Sequence changes in an antibody Fv against a Pandoraea DUF4440 protein

The target was a DUF4440 domain-containing protein from Pandoraea.

Target sequence: MAGKHIDAVRQLESARFEAMIEGDVDELEKLLADDLFYVHSNGKRETKREFLDAISSGRRRYLDIDVDPKAQELRQFGDTVVVTGKLKVELETATGSLASQMTYTAVHKLLAEAWLVISWQATRMASAD

Starting Fv, with heavy chain (HC) and light chain (LC) each numbered sequentially: VH: QVQLQESGPGLVKPSETLSLTCTVSGFSDSGYKWHWVRQAPGKGLEWLGVITSSGSTYYNTPFTSRLTISVDTSKNQFSLKLSSVTAADTAVYYCARSRRQYIDHWGQGTLVTVSS VL: EIVLTQSPDFQSVTPKEKVTITCRASQSLFRRIHWYQQKPDQSPKLLIKHRSTLVSGIPSRFSGSGSGTDFTLTINSLEAEDAATYYCQQVHFNLFTFGQGTKLEIK

In silico complex, binder last:
């Protein structure tokens, strides 16, 4: 059962990143807890509604989110799964795109039979390893 | 499941305006974008333009002076107007849906012939 | 403007063989490339999104790969129903571009 939850959360994280790239706020609504605490790599915090509004309005446009599968670790603690990893994000800018690498922690909690993200924290990497 | 259906005249005279409507069943304006793509007989796909859920339009560069895409959410429709047509505008016209990066649904296509 | 150039324009192919179609972009796309199949007299259909993600319901004999400006669509064991025209596509600032197409015919 524990390995089944780990695999489920891994799949849901992939679905969340796809939904962010495609601006699919209806799917994101189903994957995020109502009390979400989302901290971007520059330290800016957003609530669930602020996060979804930035995507739906087009103020933040994800062109790509490329997770390093070798750096991704999933650990289960009862009804909570903590994901740590490394990814490259590409954002659209006025003249092109901006790519940055970051480490992250995402916390998923099992709520009413659905795994929801309750916390996200990213840290921009100062240099490539 | 969403379905898209093109409608409009199959024959248009040169110099006139080609006008098509796409009717969308299962219409949702939550982040979807609405496209027109055409295909001349025996040729490849040519993207014409898109209208976003906010009403912003983006057109392929050769068409910026002749193309208008609009949406009527009360009728679950979006439309194409292409002015000053010539025989080179003869094609099958598709309406299509995307989110940000790829088209996930296509209409059946309608042939429009530009002829005297 | 980002240009997508496909190769070959046309290929005559034999069932059960491996087929590779290429798409070269004028700028780096990372994974922002998508592939469509259009059978004769039909609308296009999405096969692969984000370079390598197979769309639900598409047979596993189809795959996508590549990096930078060079991308490929592979059909690992061709079937007769795969006779079609294949297109790559990208988007940049809401402007969509298709490659010119690659037509596959069965020998």
């Amino acid at each position: 059962m524990a390995g089944k939850h780990i695999d489920a959360v891994r799949q849901l994280e992939s679905a969340r990143f796809e939904a962010m790239i495609e601006g699919d706020v209806d799917e994101l609504e189903k994957l995020l807890a109502d009390d979400l605490f989302y901290v971007h790599s520059n330290g800016k915090r957003e609530t669930k509604r602020e996060f979804l509004d930035a995507i739906s309005s087009g103020r933040r446009r994800y062109l790509d989110i490329d997770v390093d599968p070798k750096a991704q670790e999933l650990r289960q603690f009862g009804d909570t799964v903590v994901v740590t990893g490394k990814l490259k994000v590409e954002l659209e800018t006025a003249t092109g795109s901006l790519a940055s690498q970051m480490t992250y922690t995402a916390v998923h909690k099992l709520l009413a039979e659905a795994w929801l993200v309750i916390s996200w924290q990213a840290t921009r990497m100062a240099s490539a390893d | 499941q969403v379905q898209l259906q093109e409608s409009g005249p199959g024959l248009v005279k040169p110099s006139e305006t080609l006008s098509l409507t796409c009717t969308v069943s299962g219409f949702s304006d939550s982040g979807y974008k609405w496209h027109w793509v055409r295909q001349a007989p025996g040729k490849g796909l040519e993207w014409l333009g898109v209208i976003t859920s906010s009403g912003s339009t983006y057109y392929n560069t050769p068409f910026t002076s002749r193309l208008t895409i609009s949406v009527d959410t009360s009728k679950n429709q979006f439309s194409l107007k292409l002015s000053s047509v010539t025989a080179a505008d003869t094609a099958v016209y598709y309406c299509a849906r995307s989110r940000r990066q790829y088209i996930d649904h296509w209409g059946q296509g309608t042939l429009v012939t530009v002829s005297s | 403007e980002i240009v997508l150039t496909q190769s070959p324009d046309f290929q005559s192919v034999t069932p059960k063989e491996k087929v590779t179609i290429t798409c070269r972009a004028s700028q780096s796309l990372f994974r922002r490339i998508h592939w469509y199949q259009q059978k004769p007299d039909q609308s296009p259909k999405l096969l692969i999104k984000h370079r390598s993600t197979l769309v639900s319901g598409i047979p596993s004999r189809f795959s996508g790969s590549g990096s930078g400006t060079d991308f490929t669509l592979t059909i690992n064991s061709l079937e007769a129903e795969d006779a079609a025209t294949y297109y790559c596509q990208q988007v940049h600032f809401n402007l969509f571009t298709f490659g010119q197409g690659t037509k596959l015919e069965i020998k």

All structures and binding outcomes here were computed predictions, not measurements.

1. Given HC R100S, the model expected diminished binding. In the starting design, the first baseline, this CDR-H3 arginine lay against target E22 and G23, hydrogen-bonded to E22 through its backbone, and reached the backbone of target I55. Serine was probably too short to span that surface, and the variant could not be placed reliably.

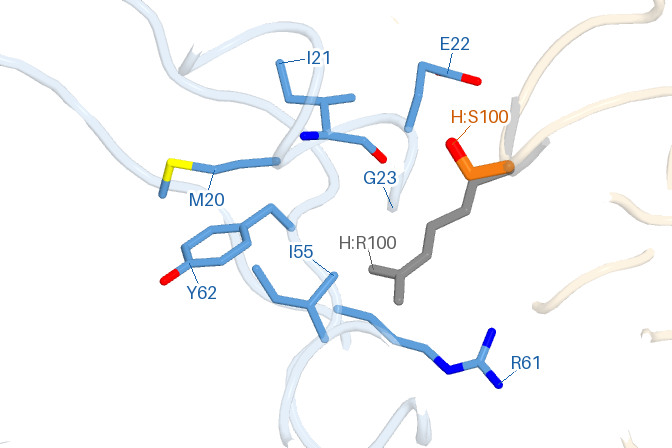
HC R100S overlaid on the baseline pose near target E22, G23 and I55, with the old side chain gray, the new one orange and target residues blue. In every panel, a dashed line is a polar contact in that particular model; the discussion ignores those that don't recur across predictions.

2. Due to HC Y102N, the predicted interaction was undermined. The CDR-H3 tyrosine had hydrogen-bonded to target E18 and rested against target E22. Asparagine may have fitted less well against E22, although its own contacts remained uncertain. The baseline stood.

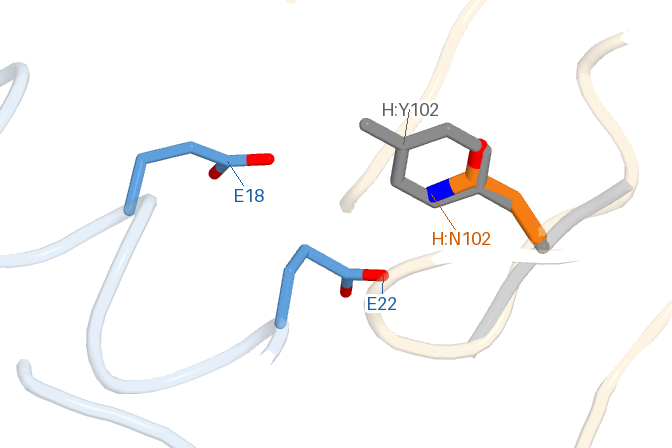
HC Y102N overlaid on the baseline pose, beside target E18 and E22.

3. Once LC T53S was introduced, the Fv became a tighter binder in the prediction. Neither residue at this CDR-L2 position held a consistent contact with the target. Elsewhere, HC R100 came near the similarly charged target R61, so the contacts did not explain the gain. The variant became the baseline.

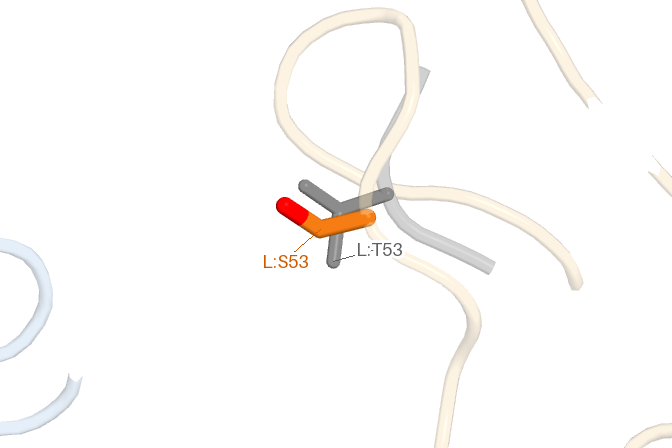
LC T53S, with no target residue close enough to be drawn.

4. HC Q101E/LC F30M rendered the Fv far less potent at binding in the model. HC Q101 had lain against target E22 and formed hydrogen bonds with it and with the backbone of target L63, while LC F30 only grazed target D64, K88 and E90. A glutamate side chain cannot normally donate a hydrogen bond and might be repelled by E22. However, no dependable complex emerged, and neither change was tested alone. Both were dropped.

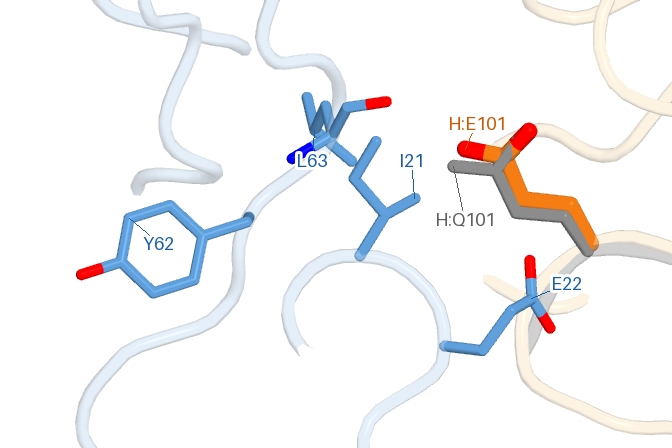
HC Q101E overlaid on the baseline pose, near target I21, E22, Y62 and L63.

5. Following HC Y102A/LC F30G, the target was predicted to be bound worse than by the baseline. The pair removed the tyrosine that met target E18 and E22 and the phenylalanine that skimmed target D64, K88 and E90. Alanine and glycine offer little surface in exchange, so either loss could have mattered. The binding geometry was unresolved, and the baseline stayed.

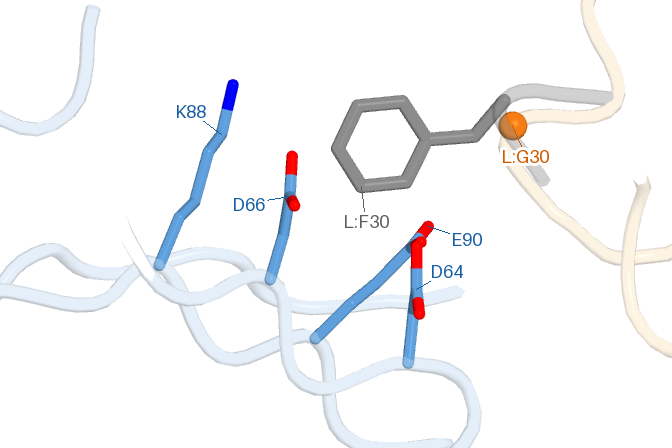
LC F30G overlaid on the baseline pose, near target D64, D66, K88 and E90.

6. Given LC F30W, the model expected greatly improved binding. Where phenylalanine had made only glancing contact, tryptophan in CDR-L1 settled against target D64, K88, V89, E90 and A99. Its larger ring probably covered this patch better, since even charged side chains offer carbon atoms to pack against. Salt bridges shifted too: LC R31 traded target D64 for E18, LC R32 gained target D64, and LC R51 gained target D66. HC R100 lost its contact with target G23, and HC Y102 its hydrogen bond to target E18. The change was carried forward.

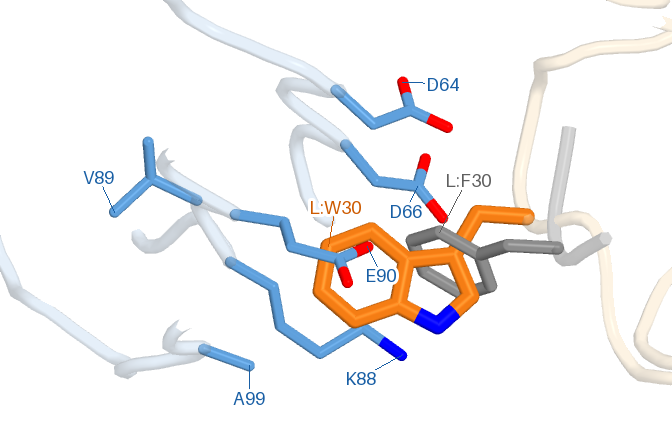
LC F30W among target D64, D66, K88, V89, E90 and A99.

7. Due to LC F93N, the modelled interaction was reinforced. The CDR-L3 phenylalanine had leaned on target L63 and G96, whereas asparagine made no lasting contact. The contacts alone did not account for the improvement, a reminder that a residue can touch the target without being the best choice. The change joined the baseline.

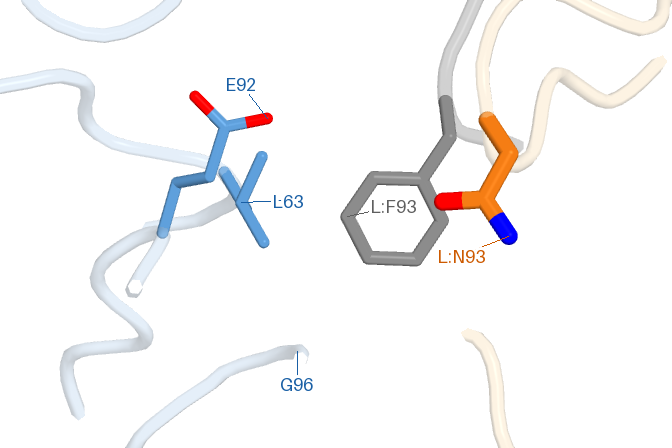
LC F93N with target L63, E92 and G96.

8. Once HC R100G/LC R32K was introduced, the Fv became a far weaker predicted binder. HC R100 had hydrogen-bonded to target I21 and E22, and LC R32 had formed salt bridges with target D64 and E90. Glycine removes a side chain and loosens the backbone, while lysine keeps the charge but lacks arginine's broad hydrogen-bonding group. Either might have contributed, and the model found no convincing arrangement. Neither was kept.

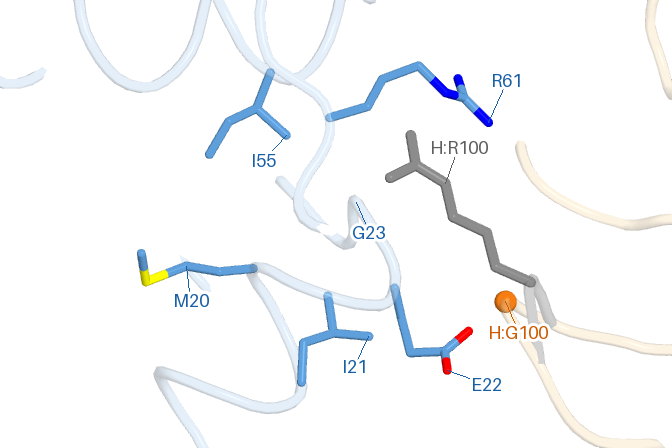
HC R100G overlaid on the baseline pose, near target I21, E22 and R61.

9. HC K33Y/Y102T rendered the Fv more potent at binding, as computed. In CDR-H1, HC K33 had sat near the positive target R61, and the neutral tyrosine just brushed that residue, plausibly easing repulsion. HC Y102 had by now only rested on target E22, whereas threonine kept that packing and added side-chain and backbone hydrogen bonds to it. HC R100 regained target G23 and I55, and the LC W30 backbone bonded to target D64, while HC Q101 stopped packing against target E22 and LC R31 lost its bond to target I65. Both changes entered the baseline, with the credit undivided.

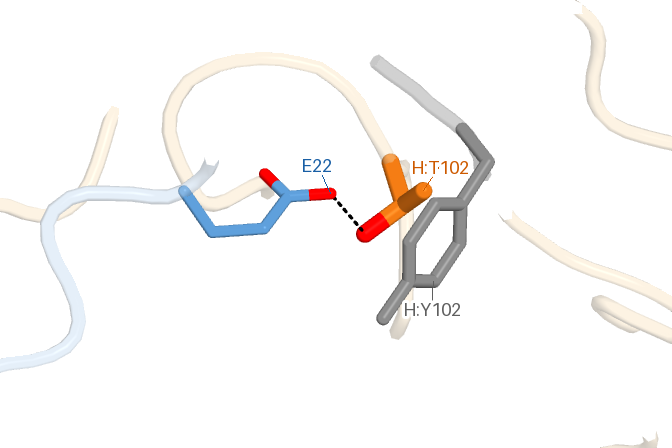
HC Y102T beside target E22.

10. Following HC R99L, the target was expected to be bound far worse than by the baseline. This CDR-H3 arginine had lain across target E22 and D24, forming a salt bridge with D24. Leucine offers those acids no charge partner, a likely reason for the decline. The variant had no well-defined placement and was set aside.

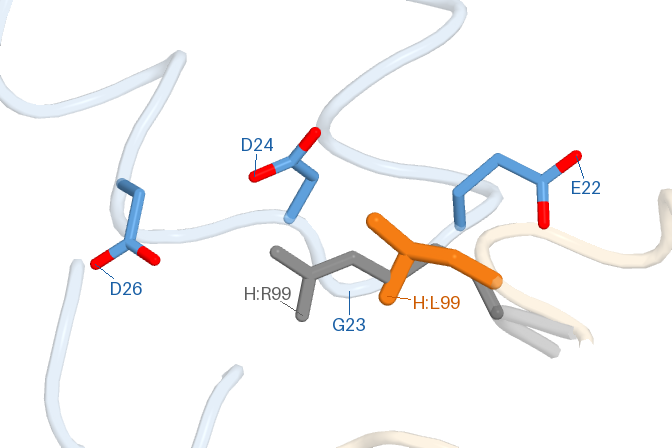
HC R99L overlaid on the baseline pose, near target E22, G23, D24 and D26.

11. Given LC S53Y, the model anticipated diminished binding. In this baseline the serine hydrogen-bonded to target E18. Tyrosine instead pressed against target A15 and E18, and the added packing apparently did not repay the loss of a well-placed hydroxyl. Serine was retained.

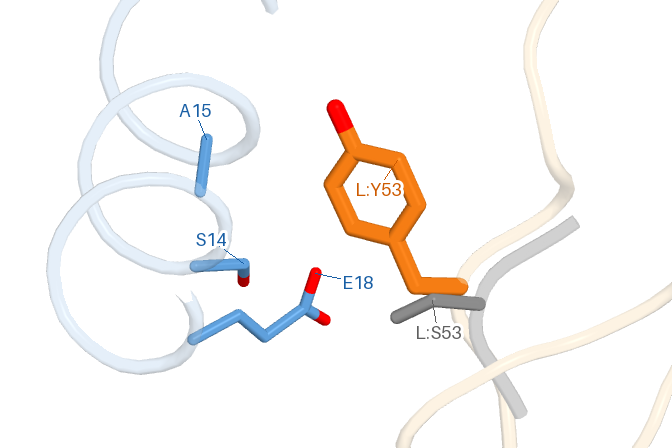
LC S53Y with target S14, A15 and E18.

12. Due to HC R100L/LC R32Y, the computed interaction was severely undermined. HC R100 had spanned target E22, G23 and R61, with hydrogen bonds to target E22 and I55. LC R32 had paired with target E90 and bonded through its backbone to target D64. Removing two positive charges probably suited this acidic surface poorly, but no trustworthy structure resulted and the two effects could not be separated. The baseline held.

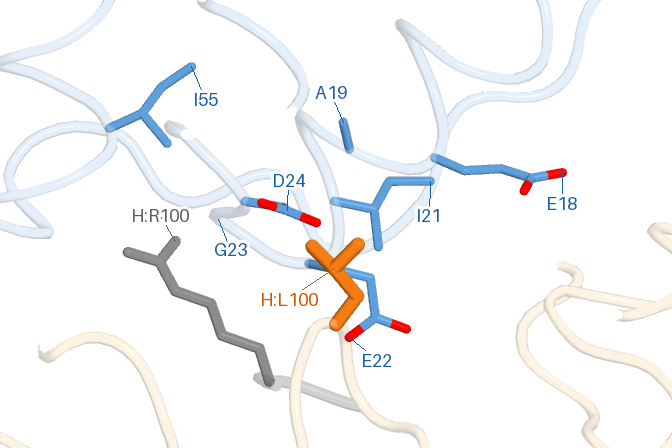
HC R100L overlaid on the baseline pose, near target E22, G23, D24 and I55.

13. Once LC S53V was introduced, the Fv became a weaker binder in the model. Valine, which has no hydroxyl, replaced the hydrogen bond to target E18 with a faint touch. CDR-L1 contacts also shifted: LC R31 gained a salt bridge to target D64 and a hydrogen bond to target I65, while LC W30 and LC R32 lost their backbone bonds to D64. As with tyrosine, the missing bond to E18 was a plausible cause, and serine stayed.

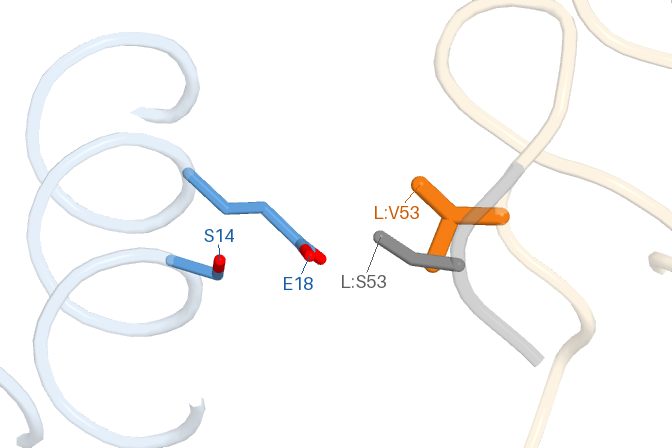
LC S53V with target S14 and E18.

14. HC R100G rendered the Fv far less potent at binding in the prediction. Made here without the LC change of round 8, it was enough alone to leave the binding mode uncertain. Glycine could neither cover target E22, G23 and R61 nor reach target I55. Together with the serine result, this suggested that arginine's length and polar tip outweighed any repulsion from R61. Arginine remained.

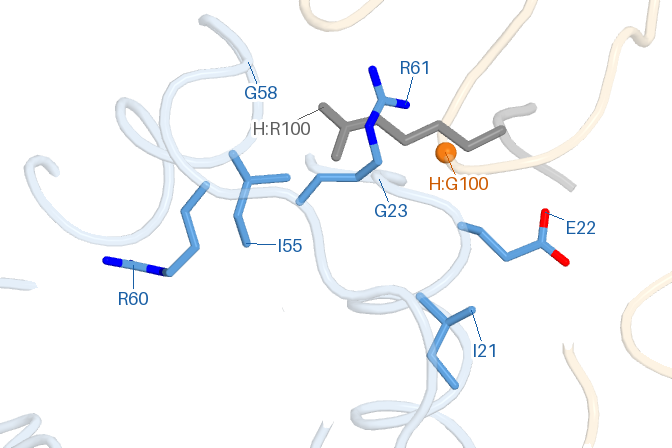
HC R100G with target E22, G23, I55 and R61.

15. Following HC R99Y, the target was predicted to be bound much worse than by the baseline. Tyrosine supplied bulk and a hydroxyl but could not replace the salt bridge to target D24, and its position was not reliably determined. With leucine also faring badly, positive charge seemed the likely requirement. The change was discarded.

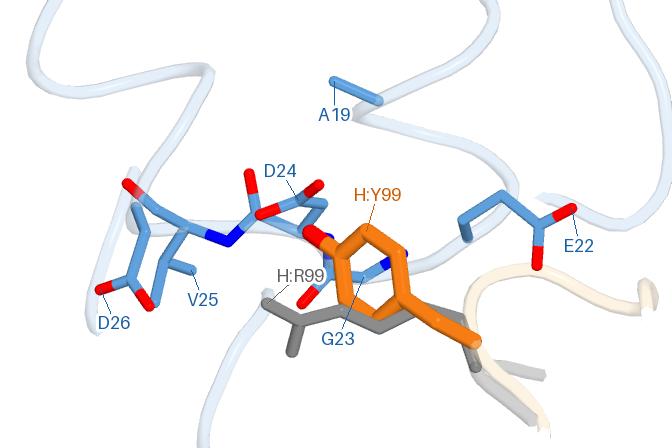
HC R99Y overlaid on the baseline pose, near target E22, D24 and D26.

16. Given LC N94G, the model expected essentially unaltered binding. The CDR-L3 asparagine had scarcely reached target R61, and glycine made no persistent contact, so there was probably little to lose. The baseline was left as it was.

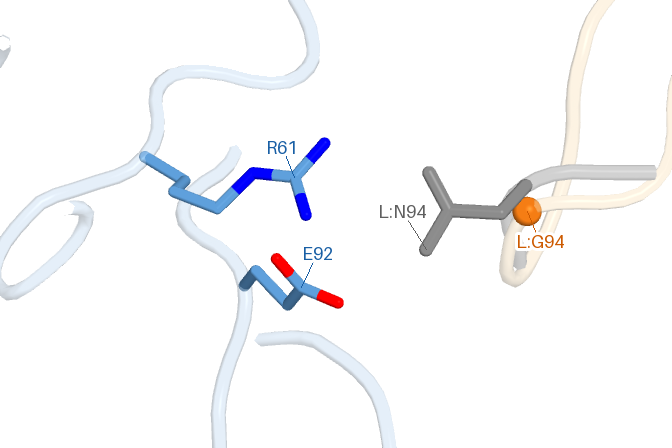
LC N94G with target R61 and E92.

The best design overall came from round 9 and carried HC K33Y/Y102T and LC F30W/T53S/F93N. It was predicted to bind far better than the starting Fv, with a confidently modelled interface.

Final sequence: VH: QVQLQESGPGLVKPSETLSLTCTVSGFSDSGYYWHWVRQAPGKGLEWLGVITSSGSTYYNTPFTSRLTISVDTSKNQFSLKLSSVTAADTAVYYCARSRRQTIDHWGQGTLVTVSS VL: EIVLTQSPDFQSVTPKEKVTITCRASQSLWRRIHWYQQKPDQSPKLLIKHRSSLVSGIPSRFSGSGSGTDFTLTINSLEAEDAATYYCQQVHNNLFTFGQGTKLEIK

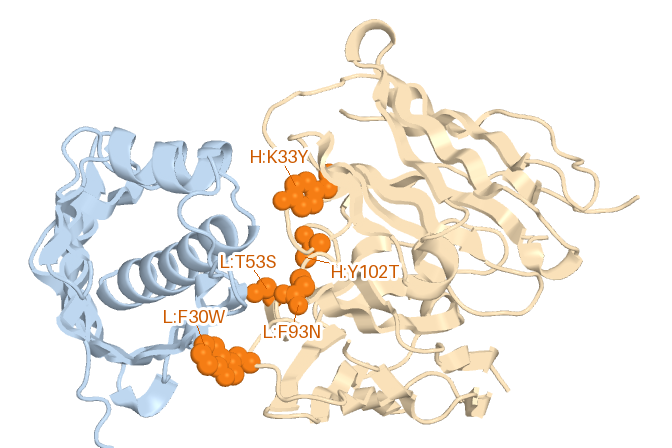
The whole final complex, with the target pale blue, the binder pale orange and the side chains that differ from the start as orange spheres.

Against this largely acidic site, the predictions favored positive charges and well-placed hydrogen bonds. CDR-H3 centered on target E22, with arginine at HC 99 pairing with target D24, arginine at HC 100 reaching target I55, and glutamine at HC 101 bonding to the backbone of target L63. Threonine at HC 102 and a neutral tyrosine at HC 33 were favored as a pair.

On the light chain, the predictions favored a broad tryptophan ring at LC 30, a small hydroxyl at LC 53, and asparagine over phenylalanine at LC 93. Around these, LC R31 and LC K49 paired with target E18, LC R32 with target E90 and LC R51 with target D66, while LC H50 hydrogen-bonded to target E22, though none of these binder residues was varied alone. The predictions argued against replacing either CDR-H3 arginine, against bulky or nonpolar residues at LC 53 and, less certainly, against an acid at HC 101.